Scientist: We have a 67-residue minibinder against a Sel1 repeat family protein from Enterobacterales.

The target sequence is: MANEYKSICLAAEKGDAGAQTLLGMMYYFGDGAKQDYHNAFQWFEKSAKQGNANAQELLGVMYYNGQGVKQDYHKSFQWCEKSAKQGNANAQVSLGVKYVTGIGVRQNYYLAKKWFGKACDKGEQDGCDMYKKIKQLGY

The starting design is: QLSSYEKNEKLANIYVEFQKKNIKAIYKLYLLKFSSGDDEDSEEEEEILKEVQEERSERIEELSDIL

Predicted complex (target, then binder):
């Protein structure tokens, strides 16, 4: 892990978005480095600004929970939406849940169903299950 | 039967647990890709996704039961 950490750091500092996301997750979990949500947020932000859909999803999580950054449900929604629009099926399910709960965005079961449907079309069973549930509720 | 406030609080908590599983899965897959390369690890990748899917489906079922 120590040798992998140094190699990941070098790639991340050179601007590799995948390495930046991985390094952020190492700080997020405290695996191979001491846990540090502030550093995790900074590395995810660098990767997300380069368009990395997984980093965008992870920023959404950090804003939702106030991890390494002041909690902000609306910014959580915005980053999650960017990731979902790139076709990240996990983010599409998460965006659907945000529309179901109305946290960070006005509750809207029709938009939730739409995003769950997109995740379902990509093979994400959780999207399929939630799509069916919302349709069963009459939406 | 839960009040609207109690239902939303439970949904938010389930969402947090759901997201923890997603983050863990992404992490395991990135570690795999970085350490050993893409194509030769497809069988291990499928095992990771299956395990995570089972755990996430439990959270989604909880969400569905509340709605």
């Amino acid at each position: 892990m120590a040798n992998e950490y140094k190699s990941i750091c070098l790639a991340a500092e050179k601007g590799d978005a995948g390495a930046q996301t991985l390094l952020g997750m190492m700080y997020y979990f405290g695996d191979g480095a001491k846990q540090d949500y502030h550093n995790a947020f900074q590395w995810f932000e660098k990767s997300a600004k380069q368009g990395n859909a997984n980093a965008q999803e992870l920023l959404g999580v950090m804003y939702y929970n106030g991890q390494g950054v002041k909690q902000d449900y609306h910014k959580s929604f915005q980053w999650c939406e960017k990731s979902a629009k790139q076709g990240n099926a996990n983010a599409q399910v998460s965006l659907g849940v945000k529309y179901v709960t109305g946290i960070g965005v006005r509750q809207n079961y029709y938009l939730a169903k739409k995003w769950f449907g997109k995740a379902c079309d990509k093979g994400e069973q959780d999207g399929c299950d939630m799509y069916k549930k919302i349709k069963q509720l009459g939406y | 039967q839960l009040s609207s406030y109690e239902k939303n609080e439970k949904l938010a908590n389930i969402y947090v647990e759901f997201q923890k599983k997603n983050i863990k899965a992404i992490y395991k897959l990135y570690l795999l890709k970085f350490s050993s390369g893409d194509d030769e690890d497809s069988e291990e990748e499928e095992e990771i996704l299956k395990e995570v899917q089972e755990e996430r489906s439990e959270r989604i079922e909880e969400l569905s039961d509340i709605l």

How does it sit?

Colleague: The binder's first helix lies along the target's helices, with Tyr15 against target Tyr64 and Val97, and Ile23, Tyr27 and Tyr30 covering a largely nonpolar stretch around target Leu22, Met25 and Phe29. Its second helix brings Arg56 and Gln53 to the target's acidic Glu124 and Asp126. All structures and outcomes here are predictions, with no experimental measurements behind them. Each step edits the best design so far, the parent sequence.

Scientist: What's the likely effect of I23L?

Colleague: Likely no real change in predicted binding, so the parent sequence stays. Binder Ile23 touches target Tyr28, Phe29, Leu58 and Val61, while leucine keeps only Leu58 and adds Glu57. New contacts elsewhere, including a salt bridge from binder Arg59 to target Asp126, may offset the losses.

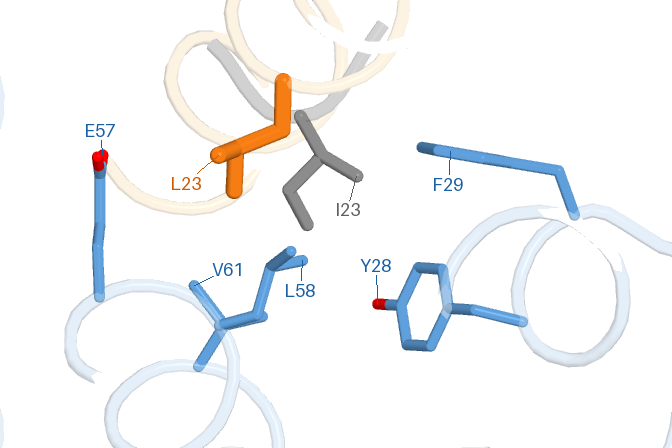
I23L is shown with the old side chain gray, the new one orange, and target Tyr28, Phe29, Glu57, Leu58 and Val61 blue. The close-ups each come from a single predicted structure, whose polar contacts are dashed; some don't hold up in repeat predictions, and the text doesn't count them.

Scientist: Is the variant with I26L and S35F a weaker or stronger partner?

Colleague: Stronger, the predictions suggest, and both edits enter the parent sequence. In the first helix, Leu26 keeps isoleucine's contacts with target Met25 and Asn54 and also reaches Leu58. Binder Ser35 only grazes target Glu4, whereas phenylalanine rests against Glu4 and Ile8. Both may bury more nonpolar surface, but neither can be credited alone.

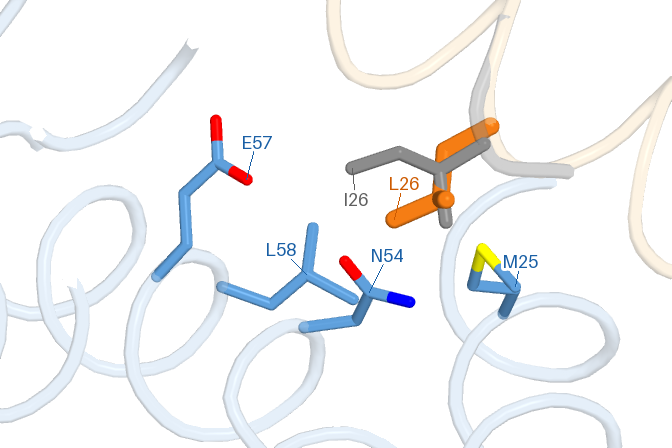
I26L is shown with target Met25, Asn54, Glu57 and Leu58.

Scientist: What happens to binding if we go with F35L and L63Y?

Colleague: It's predicted to weaken, so neither is kept. The smaller Leu35 retains target Glu4 but loses Ile8. On the second helix, Tyr63 meets target Val97 and Met130 just as leucine does. The cost could come from lost reach, a hydroxyl in greasy surroundings, or both.

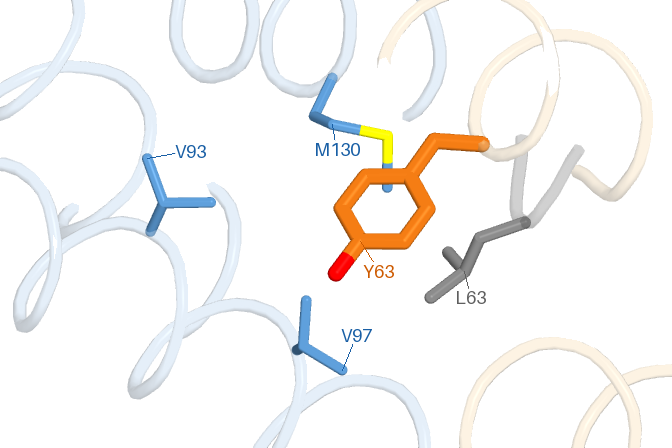
L63Y is shown with target Val93, Val97 and Met130.

Scientist: How does L67K compare with the parent sequence?

Colleague: It's expected to underperform, so leucine stays. At the binder's tip, Leu67 lies against target Val100 and Lys133. Lysine finds no stable contact, and the binder shifts position. Plausibly, a nonpolar anchor is lost and the new positive charge is unwelcome beside target Lys133.

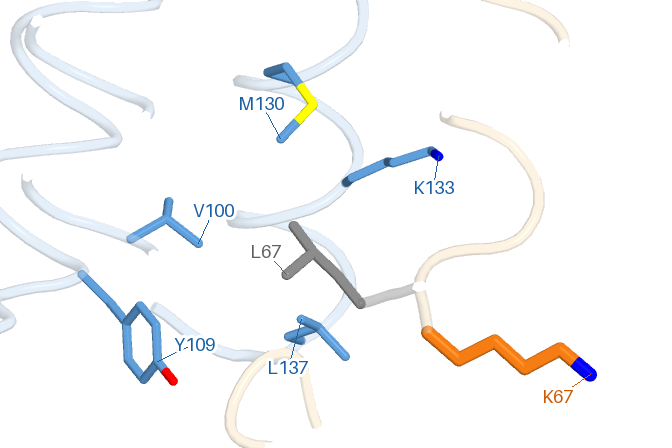
L67K is shown with target Val100, Met130 and Lys133.

Scientist: What's the likely effect of F18Y?

Colleague: A predicted gain in binding, and it joins the parent sequence. This first-helix ring still touches target Val93, but now also contacts Asp126 and hydrogen bonds to it. The added hydroxyl seems well placed for that carboxylate. Binder Tyr15 also gains a hydrogen bond to target Ser94.

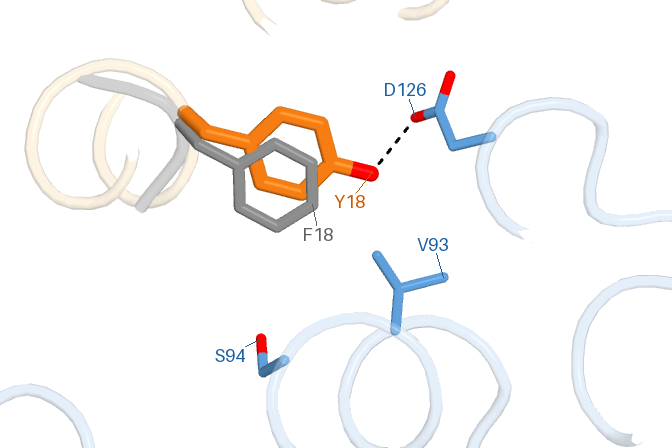
F18Y is shown with target Val93, Ser94 and Asp126.

Scientist: Is the A12M variant a weaker or stronger partner?

Colleague: Neither, as modelled, so alanine stays. On the first helix, Ala12 hardly reaches target Tyr64 and Ile103. Methionine is long enough to settle against Ile103, but covering that loop residue apparently adds little.

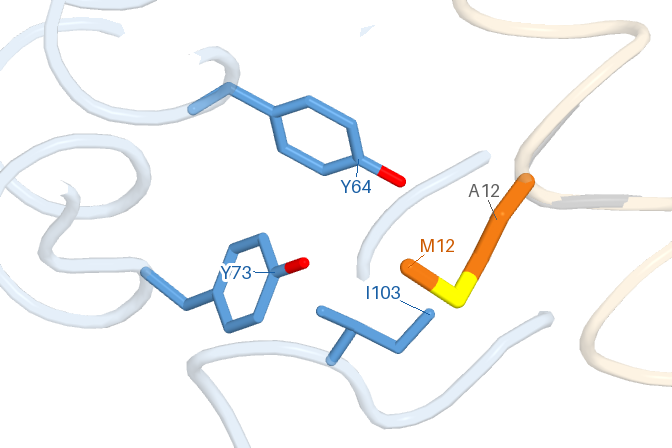
A12M is shown with target Tyr64, Tyr73 and Ile103.

Scientist: What happens to binding if we go with N22H?

Colleague: It's roughly unchanged in the prediction, and the edit is dropped. Midway along the first helix, Asn22 just brushes target Asn90. Histidine lies against Asn90 and Glu57, hydrogen bonding to the latter. That bond may only repay the cost of pulling polar groups away from water.

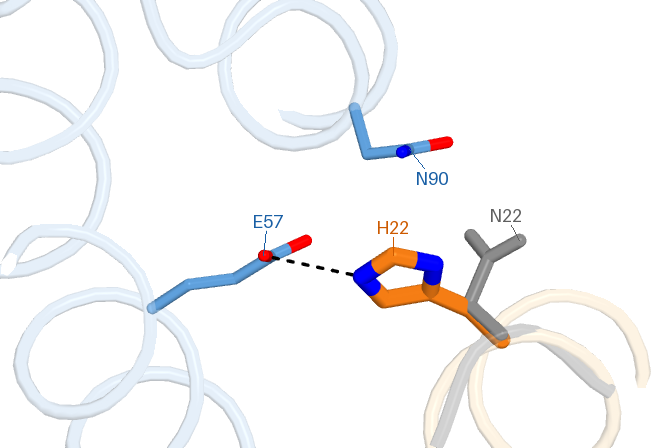
N22H is shown with target Glu57 and Asn90.

Scientist: Evaluate Q19F against the parent sequence.

Colleague: It's predicted to underperform by a wide margin, so glutamine stays. Gln19, in the first helix, touches target Val61 and hydrogen bonds to Asn65. Phenylalanine keeps Val61 and touches Ser94, but cannot make that bond. A bulky ring probably fits poorly in this partly polar site.

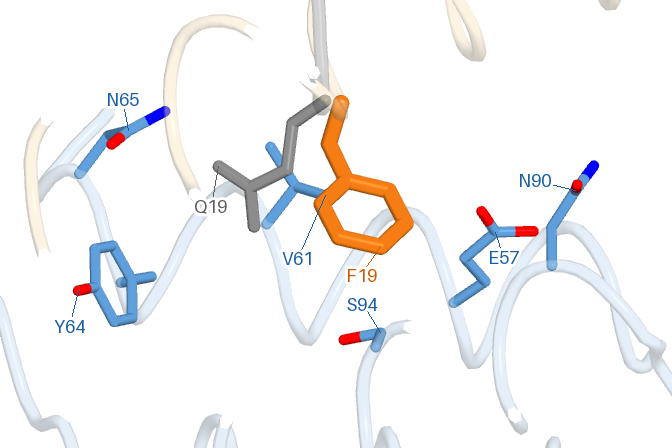
Q19F is shown with target Val61, Asn65 and Ser94.

Scientist: What's the likely effect of Y15F?

Colleague: A gain in computed binding, so it's carried forward. Binder Tyr15 sits against target Tyr64, Ser94 and Val97, with a hydrogen bond to Ser94. Phenylalanine gives up that bond, keeps the packing and adds target Lys98. Perhaps the hydroxyl costs more to bury than its bond returns, and the plain ring seats more comfortably.

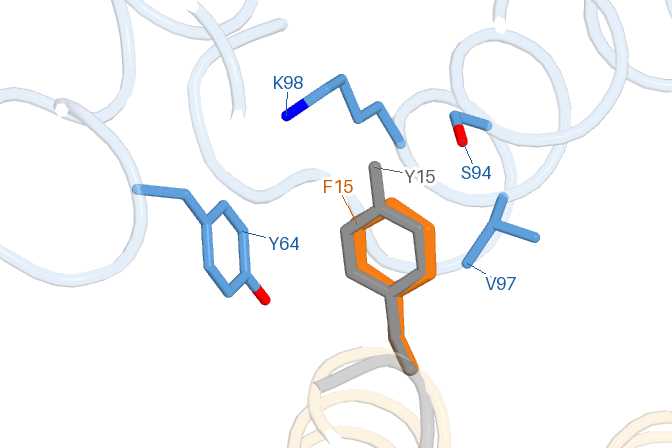
Y15F is shown with target Tyr64, Ser94, Val97 and Lys98.

Scientist: Is the F34Y variant a weaker or stronger partner?

Colleague: Apparently neither, going by the prediction, so phenylalanine stays. Near the first helix's end, Phe34 contacts target Ile8 and Leu22. Tyrosine keeps Leu22 but trades Ile8 for Gly18 and Ala19, hydrogen bonding to the Ala19 backbone. It looks like an even exchange.

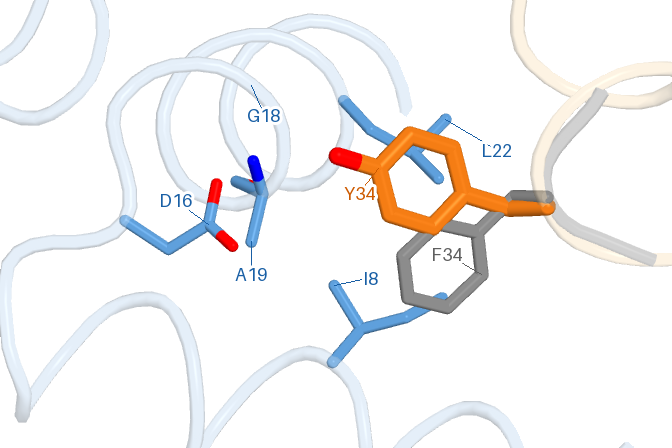
F34Y is shown with target Ile8, Gly18, Ala19 and Leu22.

Scientist: What happens to binding if we go with L31K?

Colleague: No real change is expected, and the parent sequence stands. Leu31, in the first helix, skims target Leu22 and Asp31. Lysine forms a salt bridge with Asp31, while binder Lys24 loses touch with target Phe29. These may cancel, or water may screen a bridge at the interface's edge.

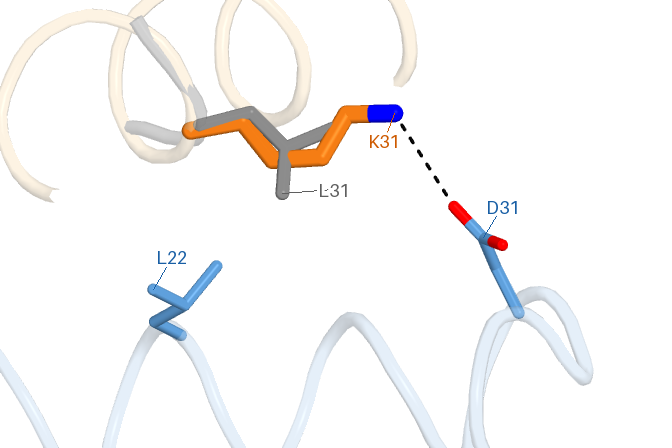
L31K is shown with target Leu22 and Asp31.

Scientist: How does R56Q compare with the parent sequence?

Colleague: It's predicted to fall far short, so arginine stays. From the second helix, Arg56 forms salt bridges with target Glu124 and Asp126 and hydrogen bonds to Asn90. Shorter, neutral glutamine scarcely reaches them, and binder Tyr18 and Gln53 lose their hydrogen bonds to Asp126 too. Arginine seems to organize a polar network around this acidic patch.

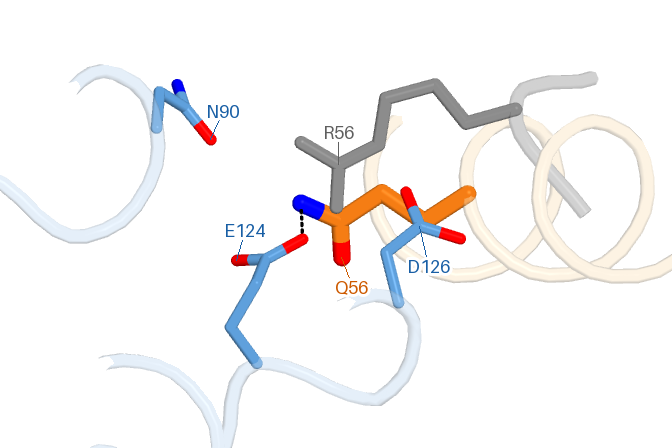
R56Q is shown with target Asn90, Glu124 and Asp126.

Scientist: What's the likely effect of Y27L with F34Y?

Colleague: A predicted loss in binding, so neither is kept. Binder Leu27 retains target Met25, Phe29 and Asp31, but loses tyrosine's contacts with Leu22 and Met26 and its hydrogen bond to Asp31. Binder Tyr34 keeps target Ile8 and Leu22 and bonds to the Ala19 backbone. Since F34Y alone is neutral, suspicion falls on Y27L.

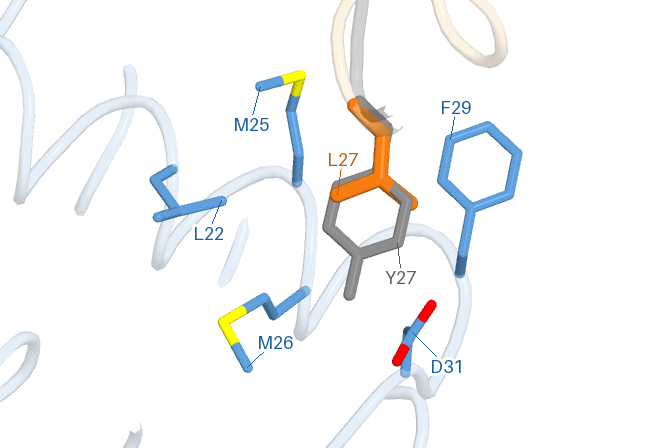
Y27L is shown with target Leu22, Met25, Met26, Phe29 and Asp31.

Scientist: Is the variant with only Y27L a weaker or stronger partner?

Colleague: Weaker, as modelled, so tyrosine stays. Leucine again misses target Leu22 and Met26 and cannot bond to Asp31. This step shows that Y27L is enough for a loss, probably because leucine has neither the ring's reach nor its hydroxyl.

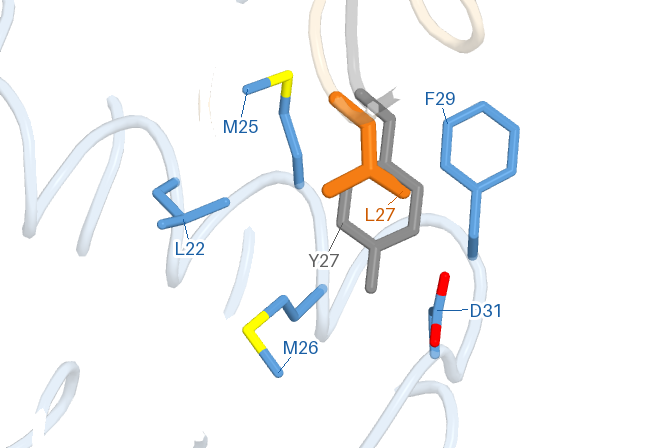
Y27L is shown among target Leu22, Met25, Met26, Phe29 and Asp31.

Scientist: What happens to binding if we go with F15G?

Colleague: It's expected to get much weaker, and the edit is dropped. With no side chain, glycine gives up the ring's contacts with target Tyr64, Ser94, Val97 and Lys98. Binder Gln19 also loses its bond to target Asn65. An emptied site is the likely cause, and glycine may loosen the helix too.

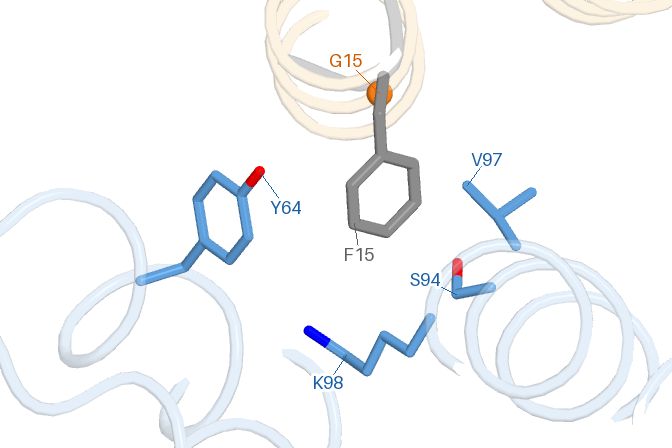
F15G is shown with target Tyr64, Ser94, Val97 and Lys98.

Scientist: Evaluate N8L against the parent sequence.

Colleague: The two are predicted to match, so asparagine stays. Early in the first helix, Asn8 hydrogen bonds to the backbone of target Thr101. Leucine instead leans on Thr101 and Ile103, so nonpolar contact appears to substitute for the bond.

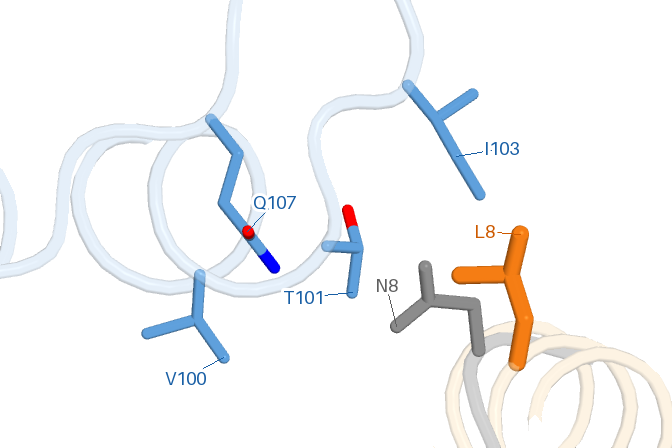
N8L is shown with target Val100, Thr101 and Ile103.

Scientist: What's the likely effect of A12R?

Colleague: Likely no real change in computed binding, so it isn't kept. Arginine stretches along target Tyr64 and Ile103, which alanine only grazes. As with methionine, extra contact brings no evident benefit, suggesting a tolerant position.

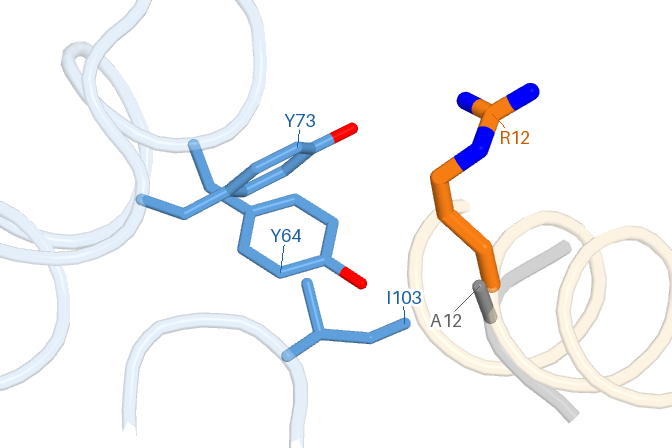
A12R is shown with target Tyr64, Tyr73 and Ile103.

Scientist: Is the Y27W variant a weaker or stronger partner?

Colleague: Much weaker, by prediction, so the parent sequence stands. Tryptophan touches the same target residues as tyrosine but lacks the hydrogen bond to Asp31, and binder Tyr30 loses its packing against target Asn54. Leucine lacks the Asp31 bond too, which points to the hydroxyl. The larger ring may also crowd its neighbours.

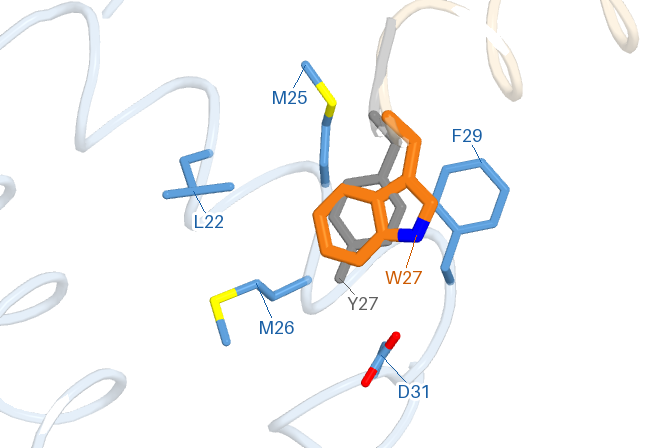
Y27W is shown with target Leu22, Met25, Met26, Phe29 and Asp31.

Scientist: What happens to binding if we go with A12M and R56Q?

Colleague: Predicted binding drops sharply, and neither is kept. Binder Met12 outreaches alanine to lie against target Tyr64, Thr101 and Ile103, but binder Gln56 loses arginine's links to target Asn90, Glu124 and Asp126. Given each edit's result alone, R56Q is the probable cause, and the added packing doesn't compensate.

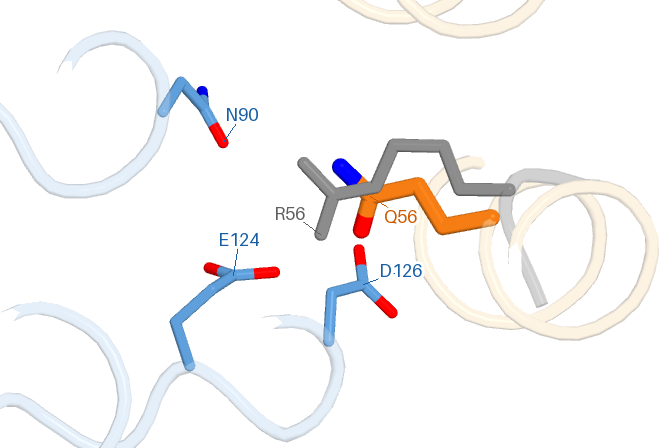
R56Q is shown beside target Asn90, Glu124 and Asp126.

Scientist: Which design comes out best overall?

Colleague: The one carrying Y15F, F18Y, I26L and S35F. It's predicted to bind far better than the starting design, with a confidently modelled interface.

Its sequence is: QLSSYEKNEKLANIFVEYQKKNIKALYKLYLLKFFSGDDEDSEEEEEILKEVQEERSERIEELSDIL

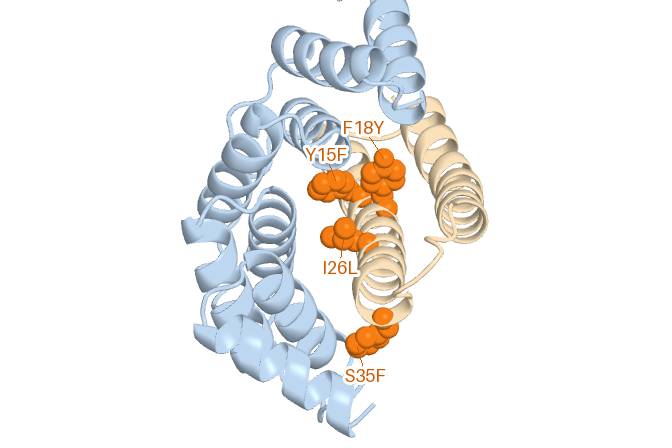
The whole final complex is shown with the target pale blue, the binder pale orange, and the side chains changed by Y15F, F18Y, I26L and S35F as orange spheres.

Scientist: So what does this target want from a binder?

Colleague: The predictions favor a long helical face of nonpolar side chains, with polar groups where the target has partners for them. On the binder, that means phenylalanine at 15 against target Tyr64 and Val97, tyrosines at 18 and 27 to reach target Asp126 and Asp31, and glutamine at 19 for target Asn65. Binder Leu26 and Phe35 are favored as a pair. Binder Ile23, Tyr30 and Phe34 fill out that face, though Tyr30 is never varied. Beyond the first helix, the predictions favor arginine at 56 for the target's acidic patch and leucine at 67 against target Val100.

They disfavor removing the binder's ring at 15, putting phenylalanine at 19, replacing Tyr27 with leucine or tryptophan, swapping Arg56 for neutral glutamine, or placing lysine at 67. Binder positions 8, 12, 22, 23, 31 and 34 tolerate the edits tried without improving, so a new contact alone is no reason to expect tighter binding.